Antibody variants against a bacterial sterol-binding domain protein

The target, a bacterial sterol-binding domain protein: MTTEEVFHELKNRLAGKTPDQLANSQGTYQFNLSGDDGAQYYVTVTPSGATVEAGTAPAPGVTISMTAADFKALAGGQLNPMSAFMSGKLSVAGDMGLALKLQTLIS

The starting antibody Fv, numbered sequentially along each chain: VH: QVQLQQSGPRLVRPSQTLSLTCAISGDSISRYFALNSWIRQSPSRGLEWLGRTFYYGRWSNDYAVSVKSRITVNPDTSRNQFTLQLNSVTPEDTALYYCAREVAGREDRRKIYWGQGTLVTVSS VL: QSALTQPASVSGSPGQSITISCTGTSSDIGRDNTVTWYQQHPDKAPKVLLYYPSGRASGVSSRFSGSKSGNTASLTISGLQAEDQADYHCSSVDSSGLLVFGGGTKLTVL

A model of the two together, with the target as the first chain:
């Protein structure tokens, strides 16, 4: 799958979440993906829903940096955020409380 | 700026428990995406990772296979510290012991802070 | 006996380029692109130089670069300087998610 396809699938997953599931994950999540098939995307979660957009958010609550290959593993469930951090595959900057919700957001 | 200050005895007798403390200033031990580790160094084995404790919804531990039966790494959140306990020590446990804290950095993928090191001698 | 194999020593003259190897297995270096390089001067704690494949730690000179082929990672220091004389270590994460180190390499600048 390409990075674009992974974010399209993520958008579909987010569209299927209930307001209660989204309420605890509110914020703007910037993804900066490097290496082959690298890209920038951001996910904005509000009480009324979530959006996925290409590019850089003006003021993200949290920024997640990793390779596109590792992100695809993360989004596919083969890698979780804490395991990615422990192995040096994932960098997190900004609101660490928001970063904790990354696993819920992606799965 | 995060700083790590080590304390504990420098001489331990064989069969006793080696106990060291690492105090963290400038950051909370309970921060997500932070690993609190013990690493030792000796001329014969070089750097050797021993284990860690970390908070991610709950406190968890990982230990190196070589010491897993003898090691405990505990957080003390009220004092913002973490400890090493290594049971049943032998002279082969003589080493320079470091605590280290790896955190999600604002500038780097990882930022590692090291304690000052404690040379522990295990002998009678 | 270290999990990762490094040469015990290397040497070079000022201005030269040198390379330090770190060899593991398909279960660590060969499994993922997660190798870390450290520099350690006498009586000091190690400091991170590189997070392979492409990360350089803050404040580290561009003279330090890393590469990997199969189960072997390499640290290259170009334009060798006297202050580069130190011990160099590599680490990786094994298949169980645990950190493993190489035996270390003493670099002498002649």
């Amino acid at each position: 799958m390409t990075t674009e396809e992974v974010f399209h699938e993520l958008k579909n997953r987010l569209a299927g979440k209930t307001p209660d599931q989204l309420a605890n994950s509110q914020g703007t999540y910037q993804f900066n993906l490097s290496g082959d098939d690298g890209a920038q995307y951001y996910v904005t979660v509000t009480p009324s829903g979530a959006t996925v957009e290409a590019g850089t958010a003006p003021a993200p609550g949290v920024t997640i940096s990793m390779t596109a290959a590792d992100f695809k593993a993360l989004a596919g469930g083969q890698l979780n955020p804490m395991s990615a951090f422990m192995s040096g595959k994932l960098s997190v900057a900004g609101d660490m409380g928001l970063a904790l919700k990354l696993q819920t957001l992606i799965s | 700026q995060v700083q790590l200050q080590q304390s504990g005895p420098r001489l331990v007798r064989p069969s006793q428990t080696l106990s060291l403390t690492c105090a963290i200033s400038g950051d909370s031990i309970s921060r997500y995406f932070a690993l609190n580790s013990w690493i030792r160094q000796s001329p014969s084995r070089g750097l050797e990772w021993l284990g860690r404790t970390f908070y991610y919804g709950r406190w968890s531990n990982d230990y190196a296979v070589s010491v897993k039966s003898r090691i405990t790494v505990n957080p003390d959140t009220s004092r913002n510290q973490f400890t090493l306990q290594l049971n049943s020590v032998t002279p082969e446990d003589t080493a320079l012991y470091y605590c280290a804290r790896e955190v999600a950095g604002r500038e780097d993928r990882r930022k590692i802070y090291w304690g000052q090191g404690t040379l522990v001698t295990v002998s009678s | 006996q270290s999990a990762l194999t490094q040469p015990a020593s290397v040497s070079g003259s000022p201005g030269q380029s040198i390379t330090i190897s770190c060899t593991g297995t398909s279960s660590d270096i060969g499994r993922d692109n997660t190798v870390t390089w450290y520099q350690q001067h006498p009586d000091k704690a190690p400091k991170v130089l590189l997070y392979y494949p492409s990360g350089r730690a803050s404040g580290v000179s561009s003279r330090f670069s890393g590469s990997k082929s199969g189960n072997t990672a390499s640290l290259t220091i170009s334009g060798l300087q006297a202050e580069d004389q130190a011990d160099y270590h590599c680490s990786s994460v094994d298949s169980s998610g645990l950190l493993v180190f190489g035996g270390g390499t003493k670099l002498t600048v002649l």

All structures and binding effects here were predicted by a model, so experiments might show something different.

Trial 1. The predicted outcome for valine in place of heavy Phe33 and leucine in place of heavy Arg109 was a large loss against the start. Heavy Phe33, in CDR-H1, had nestled among the target's hydrophobic Pro81, Met82, Phe85, Val92 and Ala99, while heavy Arg109, in CDR-H3, had no lasting partner. The variant could not be placed reliably, but valine may have left that patch underfilled.

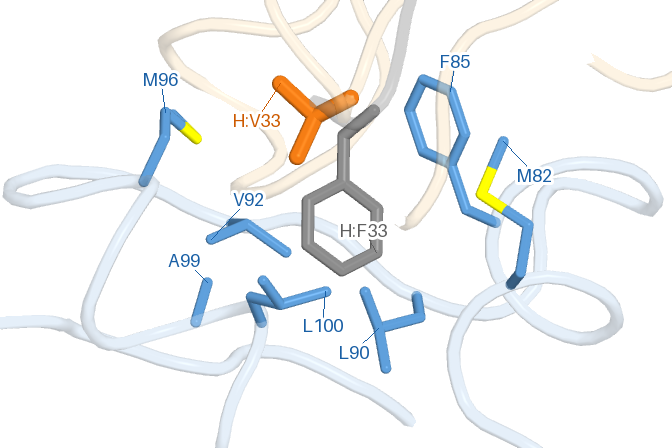
Valine in place of heavy Phe33, overlaid on the earlier pose near target Met82, Phe85 and Val92, with the old side chain gray, the new orange and the target's residues blue. Each close-up shows one of several predicted models, with close polar atoms joined by dashes; the discussion ignores those that don't recur across predictions.

Trial 2. With aspartate in place of heavy Phe33 and phenylalanine in place of heavy Ala104, predicted binding weakened sharply. Heavy Ala104, in CDR-H3, had rested against target Val92 and Met96. A buried charge or a crowded ring could have been responsible, though the new pose was uncertain.

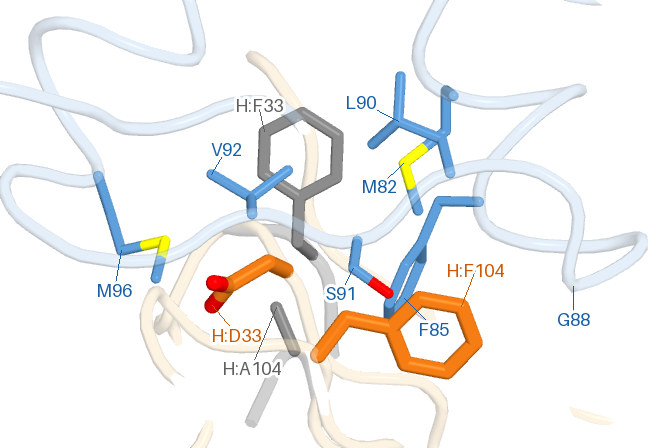
Aspartate and phenylalanine in place of heavy Phe33 and Ala104, overlaid on the earlier pose near target Phe85, Val92 and Met96.

Trial 3. Next came proline in place of heavy Tyr32 and tyrosine in place of light Asp32, and the prediction was greatly reduced binding. Heavy Tyr32, in CDR-H1, had leaned on target Leu100, and light Asp32, in CDR-L1, had grazed target Lys89. No dependable structure emerged, and this trial alone could not separate the edits.

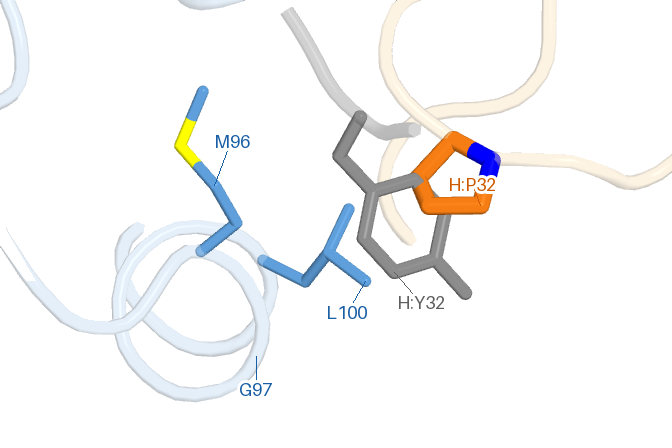
Proline in place of heavy Tyr32, near target Met96, Gly97 and Leu100.

Trial 4. For arginine in place of heavy Phe33, the computed result was a loss against the start, still the best design so far. Its contacts were unresolved, but this single edit suggested that the patch around target Phe85 suited an aromatic ring better than a charge, which is costly to remove from water.

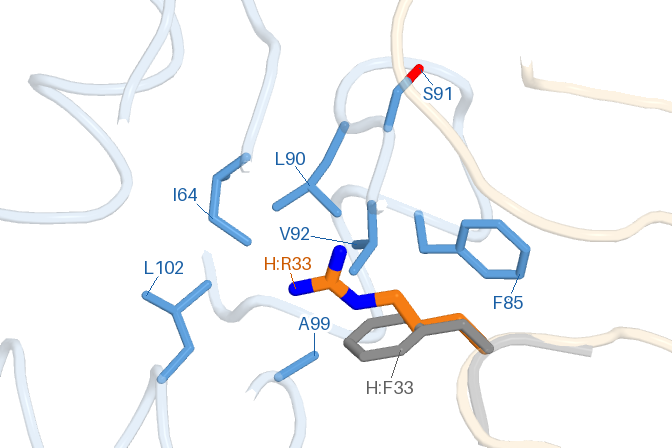
Arginine in place of heavy Phe33, overlaid on the earlier pose near target Phe85, Leu90 and Val92.

Trial 5. With proline in place of heavy Tyr32 alone, predicted binding improved, and the edit was kept. Proline retained target Leu100 and also reached Met96, so its compact, nonpolar ring seemed to fit that pair well. In hindsight, this implicated the light-chain tyrosine in trial 3.

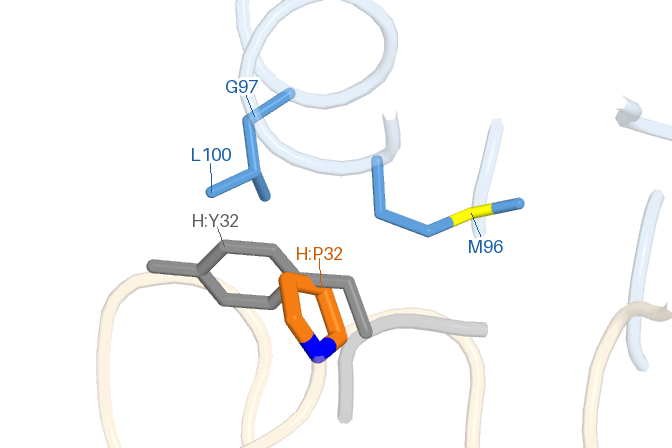
Proline in place of heavy Tyr32, beside target Met96, Gly97 and Leu100.

Trial 6. Lysine in place of heavy Tyr56 came with glutamine in place of light Asn33, and the prediction was much weaker binding than the best design so far. Heavy Tyr56, in CDR-H2, had lain against target Met82 and Leu100, while light Asn33, in CDR-L1, had brushed target Ser87 and Lys89. Lysine's charge may have suited its greasy neighbours poorly, but there was no trustworthy pose to check.

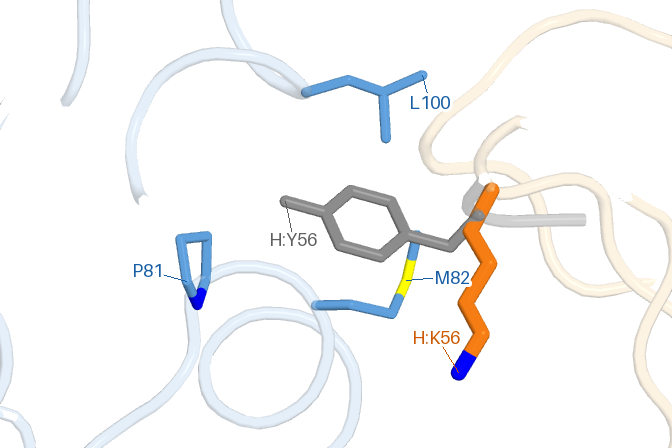
Lysine in place of heavy Tyr56, near target Pro81, Met82 and Leu100.

Trial 7. The modelled outcome for leucine in place of heavy Ala34 and glycine in place of light Asp32 was a large loss. The original residues, each in its chain's first CDR, had only skimmed target Phe85 and Lys89, respectively. Those faint contacts did not explain the drop, and the variant's placement was unclear.

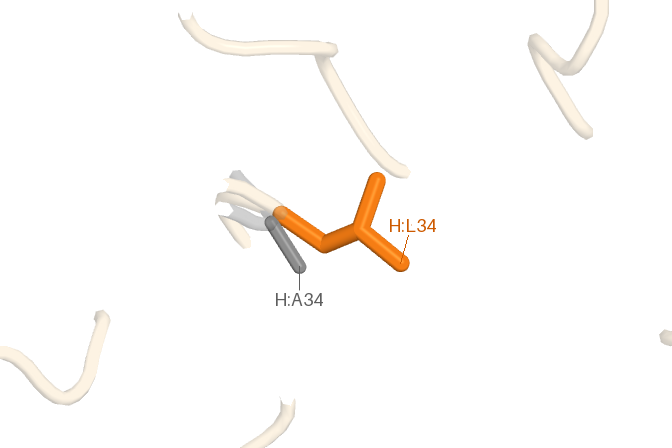
Leucine in place of heavy Ala34, overlaid on the earlier pose, with no target residue near enough to draw.

Trial 8. With tyrosine in place of heavy Phe54 and glycine in place of heavy Asp108, computed binding improved, and both were carried forward. The CDR-H2 ring still met target Met82 and Met86. In CDR-H3, glycine lightly touched target Ser91, Val92 and Ala93, where aspartate had made no consistent contact. Shedding a side chain may have let the loop approach that strand, although neither edit was tested alone.

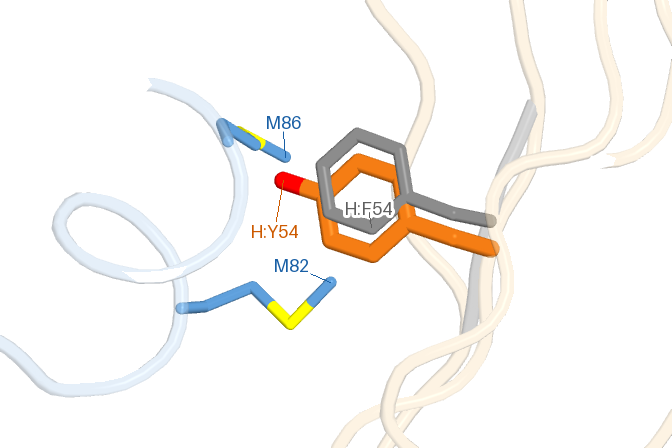
Tyrosine in place of heavy Phe54, near target Met82 and Met86.

Trial 9. Then came aspartate in place of heavy Glu107 and valine in place of light Thr34, and the prediction was enhanced binding, so both stayed. Heavy Asp107 just reached target Ala93, as glutamate had. Light Val34, in CDR-L1, kept a backbone hydrogen bond to target Ser87 and now fitted against Ser87 and Gly88, perhaps helped by trading a hydroxyl for a methyl. Hydrogen bonds also appeared from heavy Tyr56 to the target's Ala99 backbone, between the backbones of heavy Arg106 and target Gly94, and from the light Arg31 backbone to target Lys89.

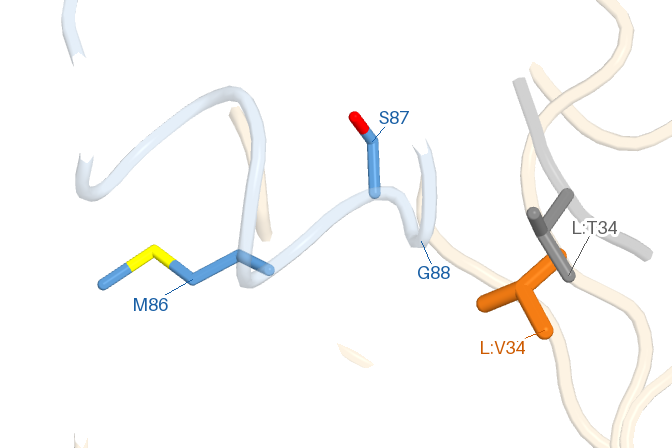
Valine in place of light Thr34, near target Met86, Ser87 and Gly88.

Trial 10. For tyrosine in place of heavy Asp107 and serine in place of heavy Gly108, the predicted result was a large loss against the best design so far. Both stayed marginal contacts, and serine no longer reached target Val92. The hydrogen bonds to target Ala99 and Lys89 vanished, and light Asp32 came near the similarly charged target Asp70, suggesting a wider shift in fit.

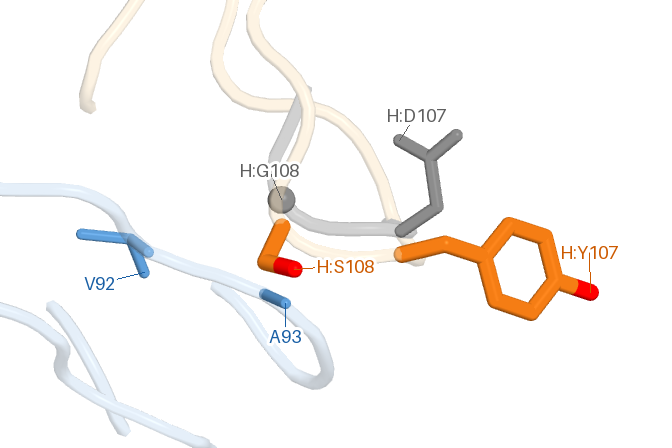
Tyrosine and serine in place of heavy Asp107 and Gly108, near target Val92 and Ala93.

Trial 11. With phenylalanine in place of heavy Leu35 and lysine in place of heavy Arg106, modelled binding weakened. The CDR-H1 ring added target Met82 to leucine's partners, Phe85 and Met86, and lysine preserved the backbone bond to target Gly94. However, light-chain contacts with target Met86, Ser87 and Lys89 were lost, possibly because the extra bulk nudged that chain away.

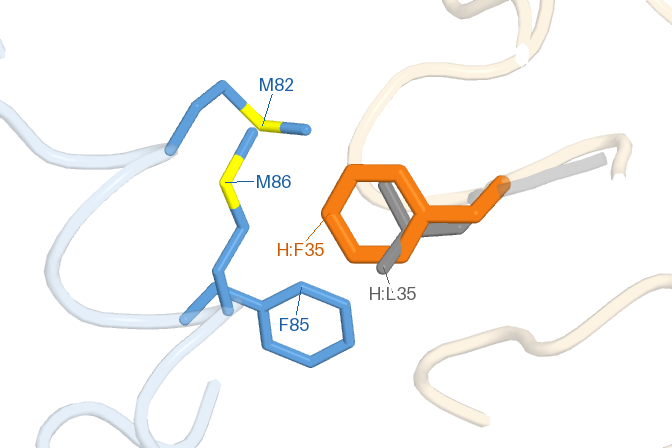
Phenylalanine in place of heavy Leu35, near target Met82, Phe85 and Met86.

Trial 12. Valine in place of heavy Phe33 was paired with isoleucine in place of heavy Leu35, and the prediction was greatly reduced binding. Valine gained target Met96 but gave up Pro81, Leu90, Val92 and Ala99, while isoleucine lost target Phe85. These beta-branched side chains apparently covered too little of the hydrophobic surface.

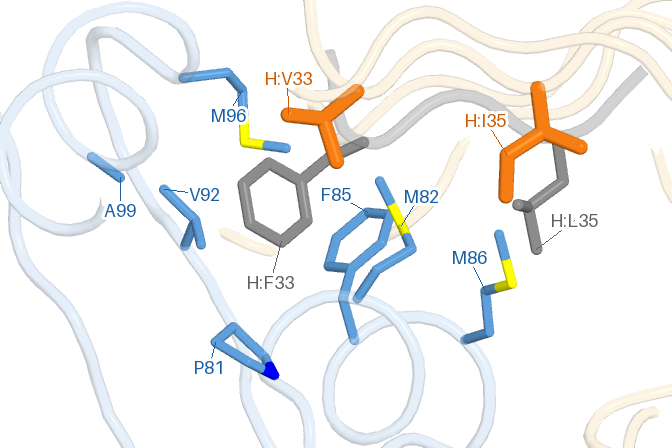
Valine and isoleucine in place of heavy Phe33 and Leu35, near target Met82, Phe85, Met86 and Met96.

Trial 13. The computed outcome for valine in place of heavy Arg31 and methionine in place of heavy Tyr56 was a wash, and neither was kept. In CDR-H1, valine settled against target Met96, which arginine had only grazed. Methionine held target Met82 but lost tyrosine's contacts with Pro81 and Leu100 and its hydrogen bonds to the Ala99 and Leu100 backbone. The effects may have cancelled.

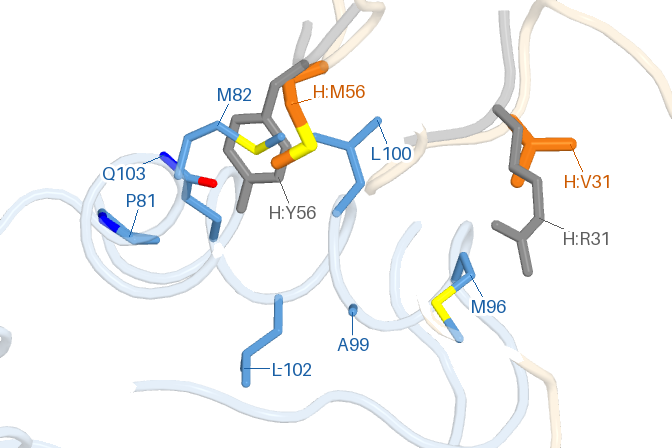
Valine and methionine in place of heavy Arg31 and Tyr56, near target Met82, Met96 and Leu100.

Trial 14. With tryptophan in place of heavy Phe33 and tyrosine in place of heavy Gly108, predicted binding fell steeply. Tryptophan kept phenylalanine's partners and added target Met96, including a hydrogen bond to its backbone. Tyrosine met target Thr63 instead of the Ser91 to Ala93 strand, and the hydrogen bonds to target Gly94 and Ala99 disappeared. Either larger side chain could have displaced its neighbours.

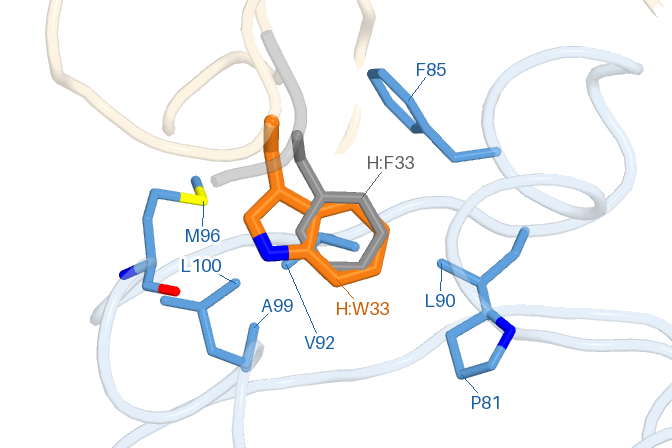
Tryptophan in place of heavy Phe33, near target Phe85, Val92 and Met96.

The overall best design came from trial 9 and was predicted to bind far better than the start, with a confidently modelled interface. It carried heavy Pro32, Tyr54, Asp107 and Gly108, and light Val34.

Its sequence: VH: QVQLQQSGPRLVRPSQTLSLTCAISGDSISRPFALNSWIRQSPSRGLEWLGRTYYYGRWSNDYAVSVKSRITVNPDTSRNQFTLQLNSVTPEDTALYYCAREVAGRDGRRKIYWGQGTLVTVSS VL: QSALTQPASVSGSPGQSITISCTGTSSDIGRDNVVTWYQQHPDKAPKVLLYYPSGRASGVSSRFSGSKSGNTASLTISGLQAEDQADYHCSSVDSSGLLVFGGGTKLTVL

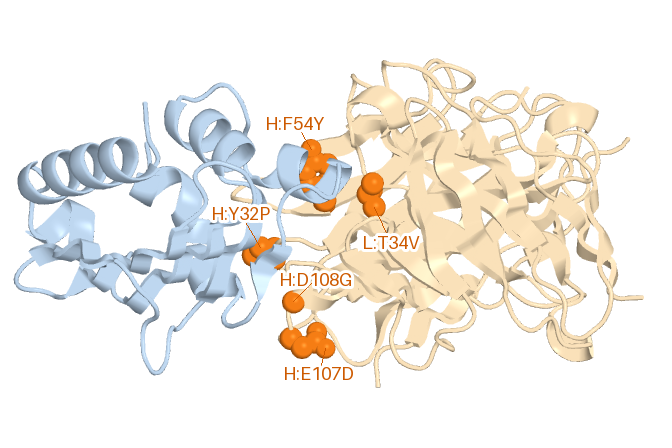
The whole final complex, with the target pale blue, the binder pale orange and side chains that differ from the start as orange spheres.

The predictions favored a close, nonpolar fit over the target's Met82, Phe85, Met86, Met96 and Leu100. On the heavy chain, that meant Phe33 at the centre, flanked by compact Pro32 and medium-sized Leu35, with aromatic Tyr54 and Tyr56 alongside, though methionine at 56 was tolerated together with Val31. They also favored a small residue at heavy 108 beside the target's strand, valine at light 34, and backbone hydrogen bonds to target Ser87 and Gly94, although most of this evidence came from paired edits. They disfavored variants with charge at heavy 33 or 56, a small side chain at heavy 33, a replacement for light Asp32, or added bulk at heavy 33 to 35, 104, 107 or 108.